# Side-chain choices for a minibinder against a fungal chorismate mutase domain

The surface this binder covered had two parts: a helical face, where leucine and isoleucine side chains lay among glutamines, and a neighboring stretch of loops and short strands rich in glycine and proline. It belonged to a chorismate mutase domain-containing protein from Agaricales. The binder was a helical miniprotein of 63 residues that faced it with helix 3, part of helix 2 and the loop between them.

Target sequence: MKFAAATIATSLIVMSVMSTPIRRDVNPALIPEFGVEAGVNPTPTGDCDGITGPNGSPILIPCTCPPDRDTFIQSLNTNVNAGFVVNNPSVPVSFPEDNSQASQLARIQTALVTLQNLNGPGIGCPAASTTFLAQQAAIQQGA

Starting binder sequence: MTPEERMRELIEEGIEHAERGEVEAAKAKLEAALEVQSTHGIRDKELYQLFSELIQAIFQARQ

Folding the sequences together gives this model.
Amino acid sequence: MKFAAATIATSLIVMSVMSTPIRRDVNPALIPEFGVEAGVNPTPTGDCDGITGPNGSPILIPCTCPPDRDTFIQSLNTNVNAGFVVNNPSVPVSFPEDNSQASQLARIQTALVTLQNLNGPGIGCPAASTTFLAQQAAIQQGA
Amino acid sequence: MTPEERMRELIEEGIEHAERGEVEAAKAKLEAALEVQSTHGIRDKELYQLFSELIQAIFQARQ
């Protein structure tokens, strides 16, 4: 067939369209907190204190981690609106807003993959920079 | 073996544990690897990548 199929395919790709404008900002109150601040006790090699480790000592993380909160939220919003991690498109995401256990876990998962891919595929902050695993465990408590 | 090699080995073992659904064993490897990193001040881009892979694998194994 002539150009109709190609035009339709192109339009369908553009009609990923689900919104040319930003359809929504994620509710920031539902975005998991990192649980640590960046830049704590920097060493000359650019390492900082992360979460408390198993022996009570801080786990060393890059001083640039966790990222600025507003920058992270913007990246997360971009990914949620796209339905996948824009910087790593093979990773789907969702951000359901109800308070079911499944939705709370999905939100943490989306935050985790957004963090890990901030600057390209697998190029971001290590999840060890945050309390996300502890938050996952707390949600699954009593399951 | 160097501290970096030990850290890598612990992370890779943790990933294998997580892929088998052995969540507690994987967490123990993660904690051991973090102890090595903290003790020796290891800052290595490839090892940070491997940490991310281990944490992702643990997260998936817990569901």

Every structure and binding change here came from computation, and none was measured. Each mutant was built on the best design so far and compared with it, and all mutations were in the binder.

## Helix 3 and the C-terminus

The first mutation was S52N, midway along helix 3, where serine rested against target Q116 and hydrogen-bonded to it through the binder backbone. The result was a predicted gain. Asparagine kept those contacts and added a hydrogen bond to the backbone of target G122, probably because its longer side chain could reach that loop. S52N was carried forward.

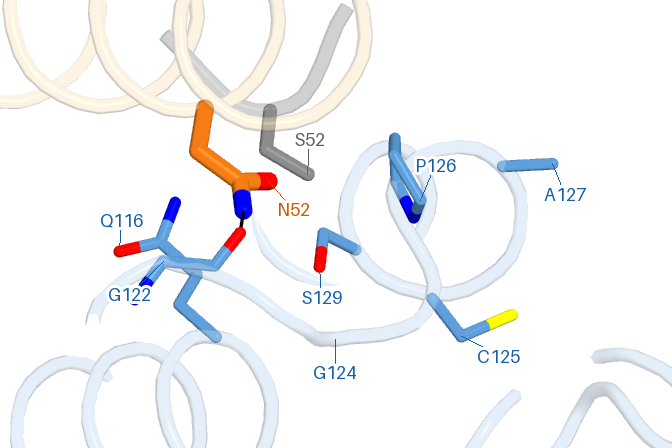
S52N near target Q116, G122 and P126, with the old side chain in gray, the new one in orange and target residues in blue. The close-ups each come from a single predicted structure, whose polar contacts are dashed; the description keeps to bonds found in a majority of the models.

Q63F changed the binder's terminal glutamine, which only grazed target Q136 and Q140. It brought a large predicted loss. The mutant could not be placed reliably on the target, and the slight original contacts did not explain why.

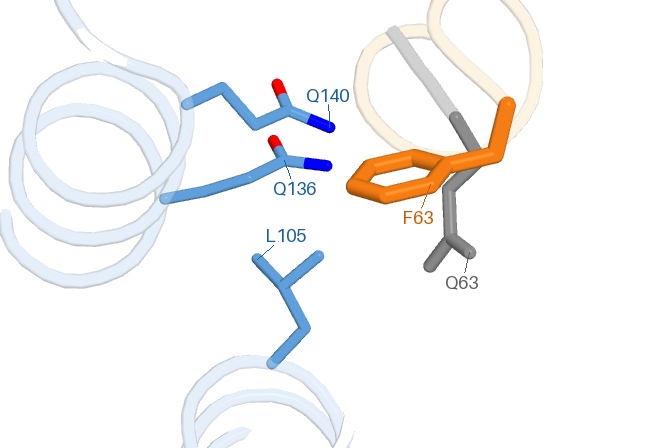
Q63F overlaid on the earlier pose, near target L105, Q136 and Q140.

I55L/Q56T altered an isoleucine lying against target L112, P126, S129 and L133, and a glutamine hydrogen-bonded to target Q116. A large loss was predicted, with no dependable binding geometry. Leucine branches differently and may have fitted poorly, while threonine is shorter than glutamine and less suited to a helix. Either could have been responsible.

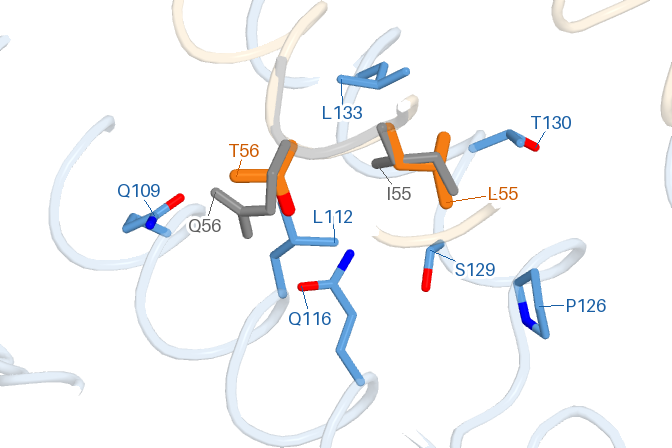
I55L/Q56T overlaid on the earlier pose, near target L112, Q116, P126 and L133.

In F59T/R62S, the original phenylalanine sat among target I108, Q109, L112, L133 and Q136, and the arginine touched target Q136, A137 and Q140. This pair also gave a large predicted loss. No clear pose emerged, plausibly because two small polar side chains left much of the helical face uncovered.

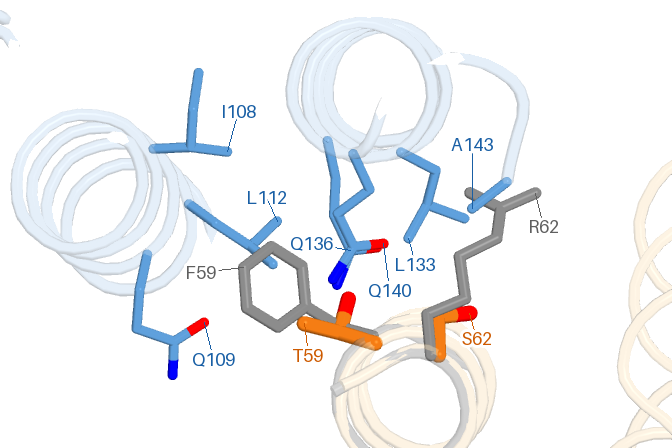
F59T/R62S overlaid on the earlier pose, near target I108, L112, L133 and Q136.

## Contacts with the target's loops and strands

Y48V/N52L replaced a tyrosine resting on target P126 and the asparagine that linked target Q116 and G122. The outcome was a predicted loss, and the binder's placement became uncertain. Leucine cannot make asparagine's side-chain hydrogen bond, and valine has less reach than tyrosine, so both may have contributed.

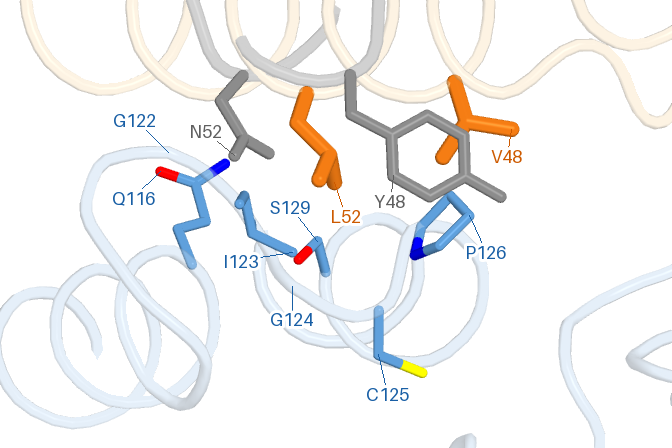
Y48V/N52L near target Q116, G122 and P126.

E35V/R43L paired a helix 2 position that skimmed target P54, N55 and I59 with one in the following loop. There, binder R43 formed a salt bridge with target D47, hydrogen-bonded to the backbone of target G46 and touched target P62. The predicted loss was large, leaving no trustworthy pose. Removal of the arginine's polar contacts was a likely cause, although R43L was never tested alone.

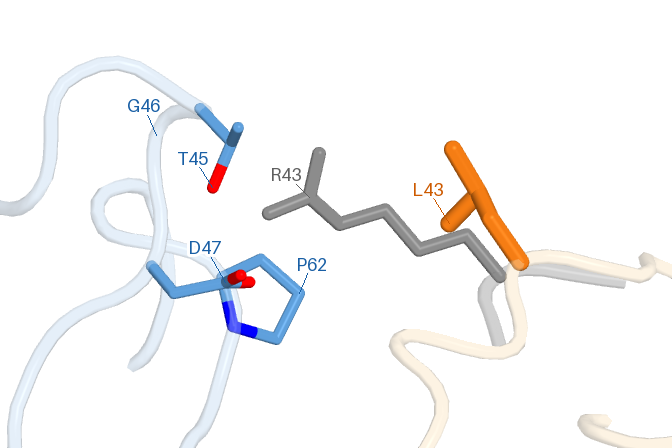
R43L overlaid on the earlier pose, near target T45, G46, D47 and P62.

Y48E/F51L exchanged two aromatic residues early in helix 3, both leaning on target P126. This produced a large predicted gain. Both new side chains still touched the proline, and E48 also reached target I123 and hydrogen-bonded to the backbone of target G124. Binder N52 picked up contact with the proline too, while binder Q56 lost its hydrogen bond to target Q116.

Less bulk may have let the helix settle against the loop, where a carboxylate can accept a hydrogen bond from a backbone amide. The two mutations were carried forward together, with their separate contributions unknown.

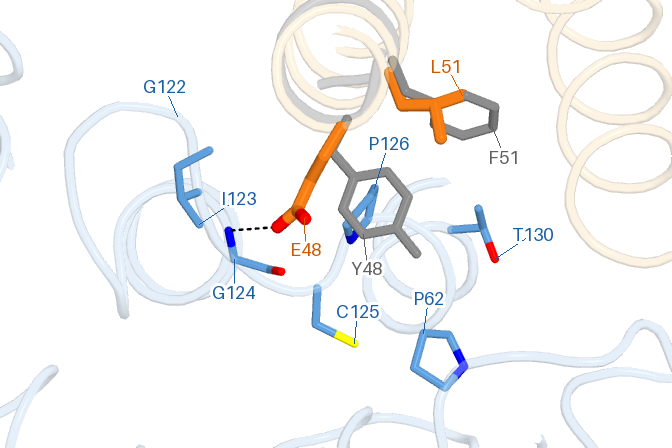
Y48E/F51L near target I123, G124 and P126.

## Both ends of helix 3 and the adjoining helix

F59D put aspartate in place of the ring that contacted target I108, Q109, L112, L133 and Q136. A large predicted loss followed, with no reliable placement. This single mutation showed that position 59 mattered in its own right, presumably because a short, charged side chain neither fills a largely nonpolar site nor tolerates burial there.

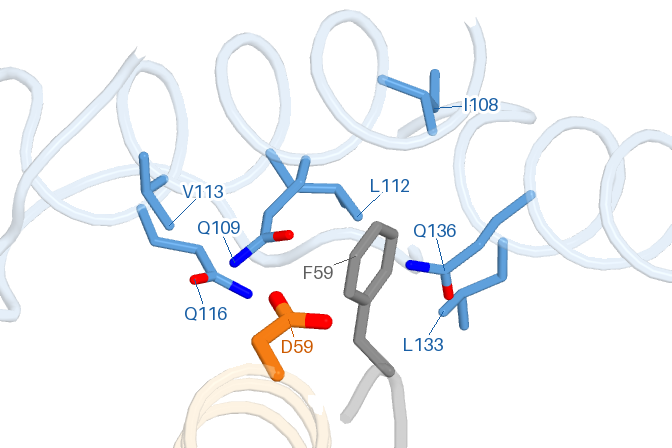
F59D near target I108, Q109, L112 and L133.

Q49F replaced a glutamine that hydrogen-bonded to the backbone of target P121 and lay against target G122 and I123. Predicted binding was essentially unchanged. The ring rested on target P121 and G122, perhaps making up for the missing hydrogen bond, and the best design so far kept its glutamine.

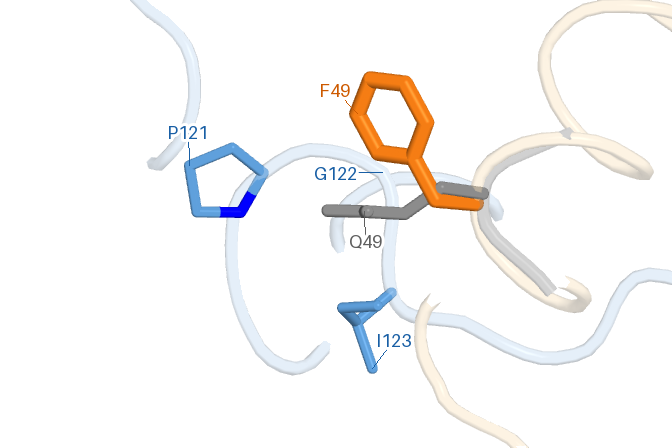
Q49F near target P121, G122 and I123.

S38Y/E48G changed a helix 2 serine that touched target I59 and hydrogen-bonded to the backbone of target L60, along with the glutamate on target I123, G124 and P126. The mutant showed a large predicted loss. The binder shifted, bringing Y38 against target I51, I59, P126, A127 and T130, while G48 merely brushed target G122. Binder R43 and Q49 also lost hydrogen bonds to the target backbone. Tyrosine may have been too bulky for the old pose, and glycine both removed a loop contact and could have loosened the helix.

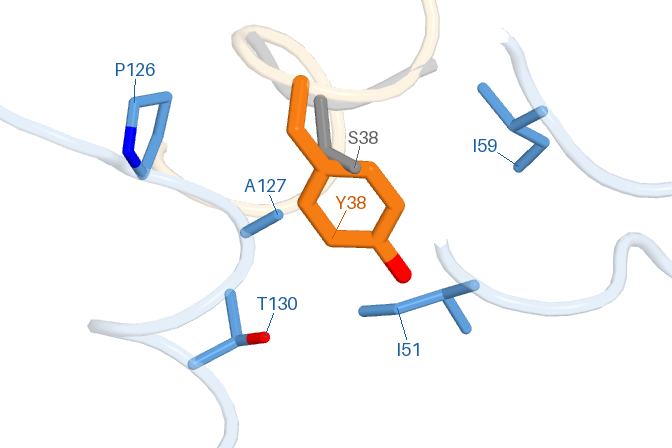
S38Y near target I51, I59, P126 and T130, with the old binder overlaid on the new pose.

Q49R/R62Q involved the glutamine on target P121, G122 and I123 and, at the far end of helix 3, the arginine on target L133, Q136 and Q140. Together they yielded a predicted gain. R49 made the same contacts as its predecessor, whereas Q62 kept the old ones and added a hydrogen bond to target Q136. That pairing of amides could explain the gain, but neither mutation was isolated. Both were kept.

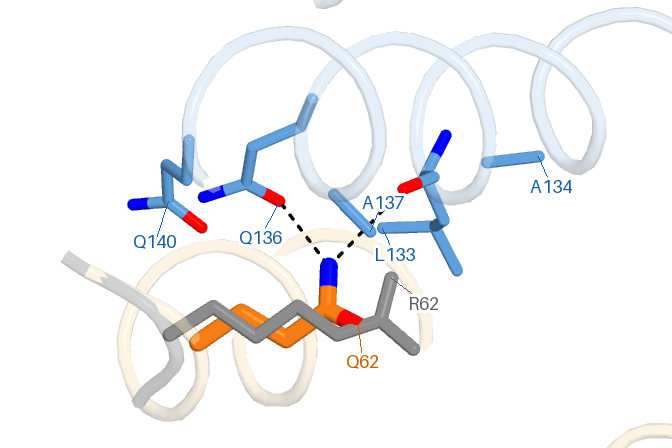
R62Q near target L133, Q136 and Q140.

E31F/I58L changed a helix 2 glutamate touching target P54 and a helix 3 isoleucine touching target L133. Here the prediction was a loss. F31 lay against target I51 and I59 instead, L58 stayed on target L133, and binder Q62 lost its packing against target Q136. The added nonpolar contact apparently did not pay, though the contacts did not reveal which mutation was costly.

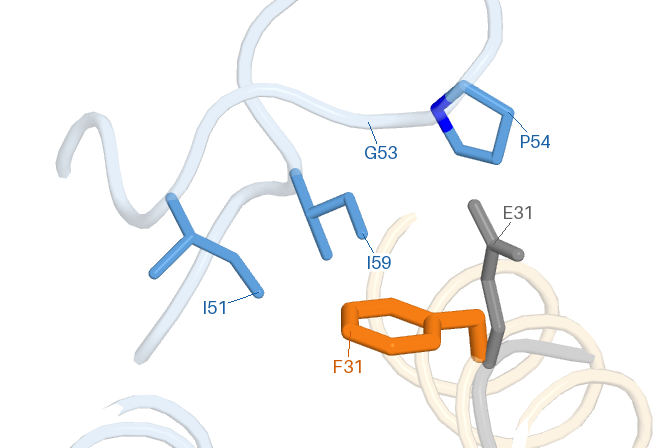
E31F near target I51, P54 and I59.

## Around target Q116, G124 and I59

Q56L replaced a helix 3 glutamine that by now made only glancing contact with target L112, V113 and Q116. It gave a predicted gain and joined the best design so far. Leucine touched the same residues just as lightly, while binder Q63 acquired a hydrogen bond to target Q109. The local contacts explained little, but leucine favors helices and may have suited this partly nonpolar edge.

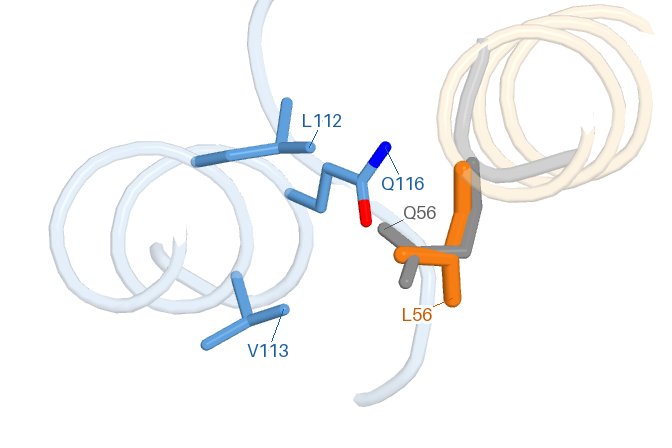
Q56L near target L112, V113 and Q116.

E48N/I58M altered the glutamate on target I123, G124 and P126 and the isoleucine on target L133. The computed outcome was a large loss. N48 kept the backbone hydrogen bond and proline contact but no longer reached target I123, and M58 still touched target L133. Hydrogen bonds from binder N52 to target G124 and from binder Q63 to target Q109 disappeared. Glutamate's length or charge may have mattered, as may isoleucine's shape.

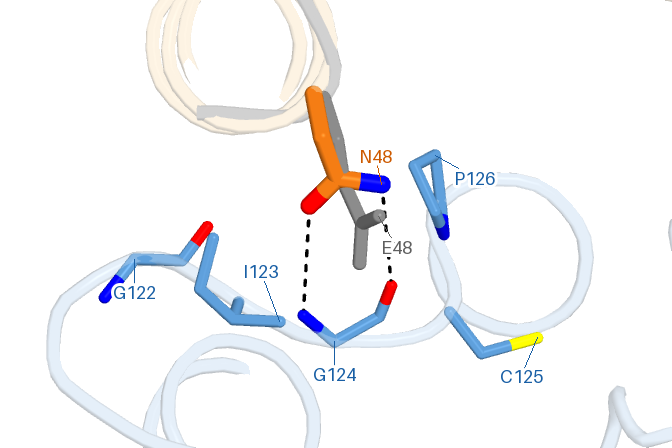
E48N near target I123, G124 and P126.

L34P/E35D changed neighbors in helix 2: a leucine that grazed target I59 and T130, and a glutamate resting on target P54 and I59. A large loss was predicted. Binder P34 touched target I59, but D35 had no lasting contact, and binder S38 lost its contact with target I59 and its hydrogen bond to target L60. Proline lacks the backbone hydrogen that a helix needs and probably distorted this one, while aspartate may have been too short.

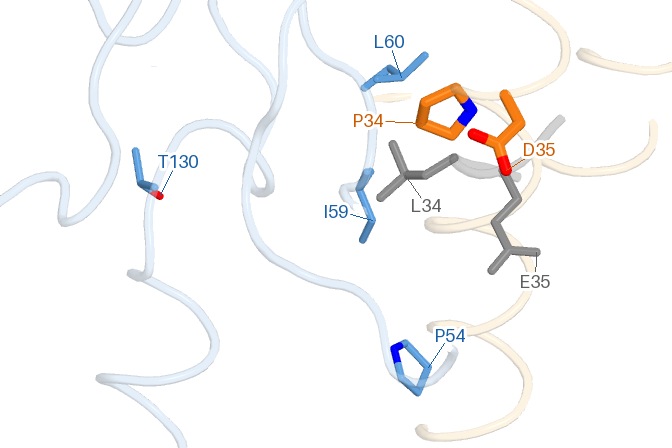
L34P/E35D near target P54, I59, L60 and T130.

L56A trimmed the leucine that lightly touched target L112, V113 and Q116. This led to a predicted loss. Alanine only skimmed target Q116, and binder N52 and Q63 lost their hydrogen bonds to target G124 and Q109, respectively. Since alanine also favors helices, leucine's advantage probably involved its nonpolar bulk.

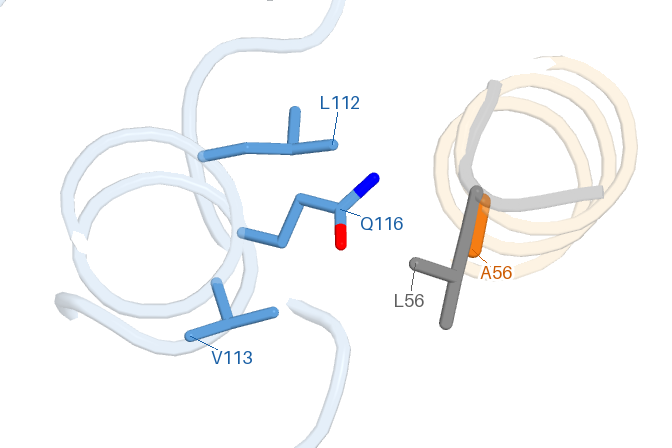
L56A near target L112, V113 and Q116.

E35W/N52Y replaced the glutamate on target P54 and I59 and the asparagine that touched target Q116 and P126 and hydrogen-bonded to the backbone of target G122 and G124. Predicted binding stayed about level, so neither was adopted. W35 spread across target P54, N55, S57 and I59, while Y52 traded the loop hydrogen bonds for one to target N117. Binder F59 also lost contact with target L112. The new contacts may have roughly offset those given up.

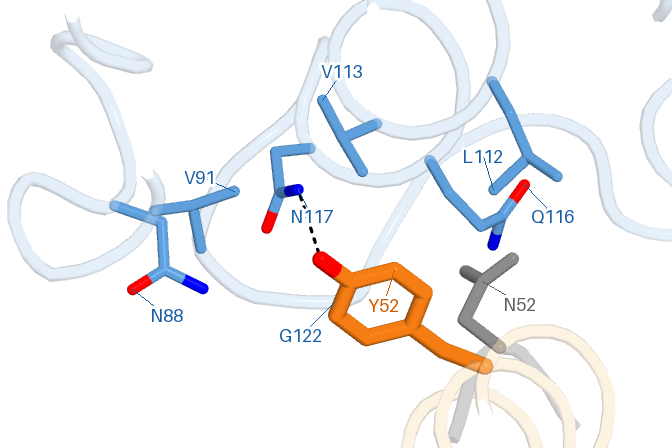
N52Y near target Q116, N117 and G122.

## The whole interface

The best design overall carried Y48E/Q49R/F51L/S52N/Q56L/R62Q. It represented a large predicted gain over the start, and its interface was modelled with confidence.

Final binder sequence: MTPEERMRELIEEGIEHAERGEVEAAKAKLEAALEVQSTHGIRDKELERLLNELILAIFQAQQ

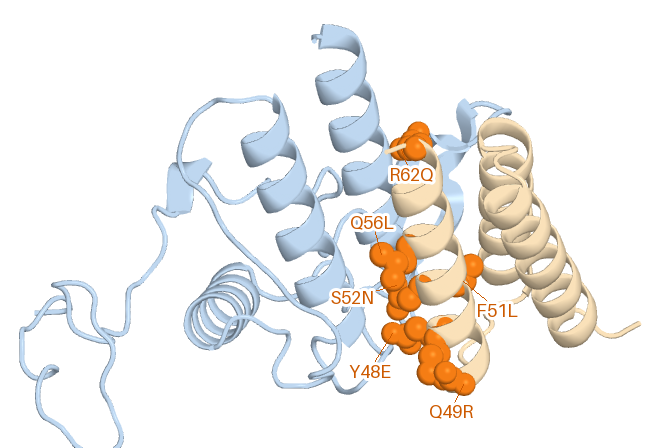
The final complex, with the target in pale blue, the binder in pale orange and side chains that differ from the start as orange spheres.

On the target's helical face, the predictions favored nonpolar binder side chains: a ring at F59, supported by I55 and I58 around target L133, with leucine at the edge at position 56. Along the loops and strands, they favored designs with polar groups that reached the target backbone, namely binder E48, N52 and the small S38, plus binder R43 opposite target D47. Binder L51 on target P126 and binder Q62 on target Q136 completed the interface, though each arrived as half of a pair. Position 49 was more tolerant, accepting glutamine, phenylalanine or arginine.

The clearest things to avoid, judged by single mutations, were aspartate at binder position 59, alanine at 56 and phenylalanine at 63. With less certainty, the paired mutants argued against proline in helix 2, bulk at 38, removing R43, shortening E48, or assuming that a similar nonpolar residue could stand in for I55 or I58.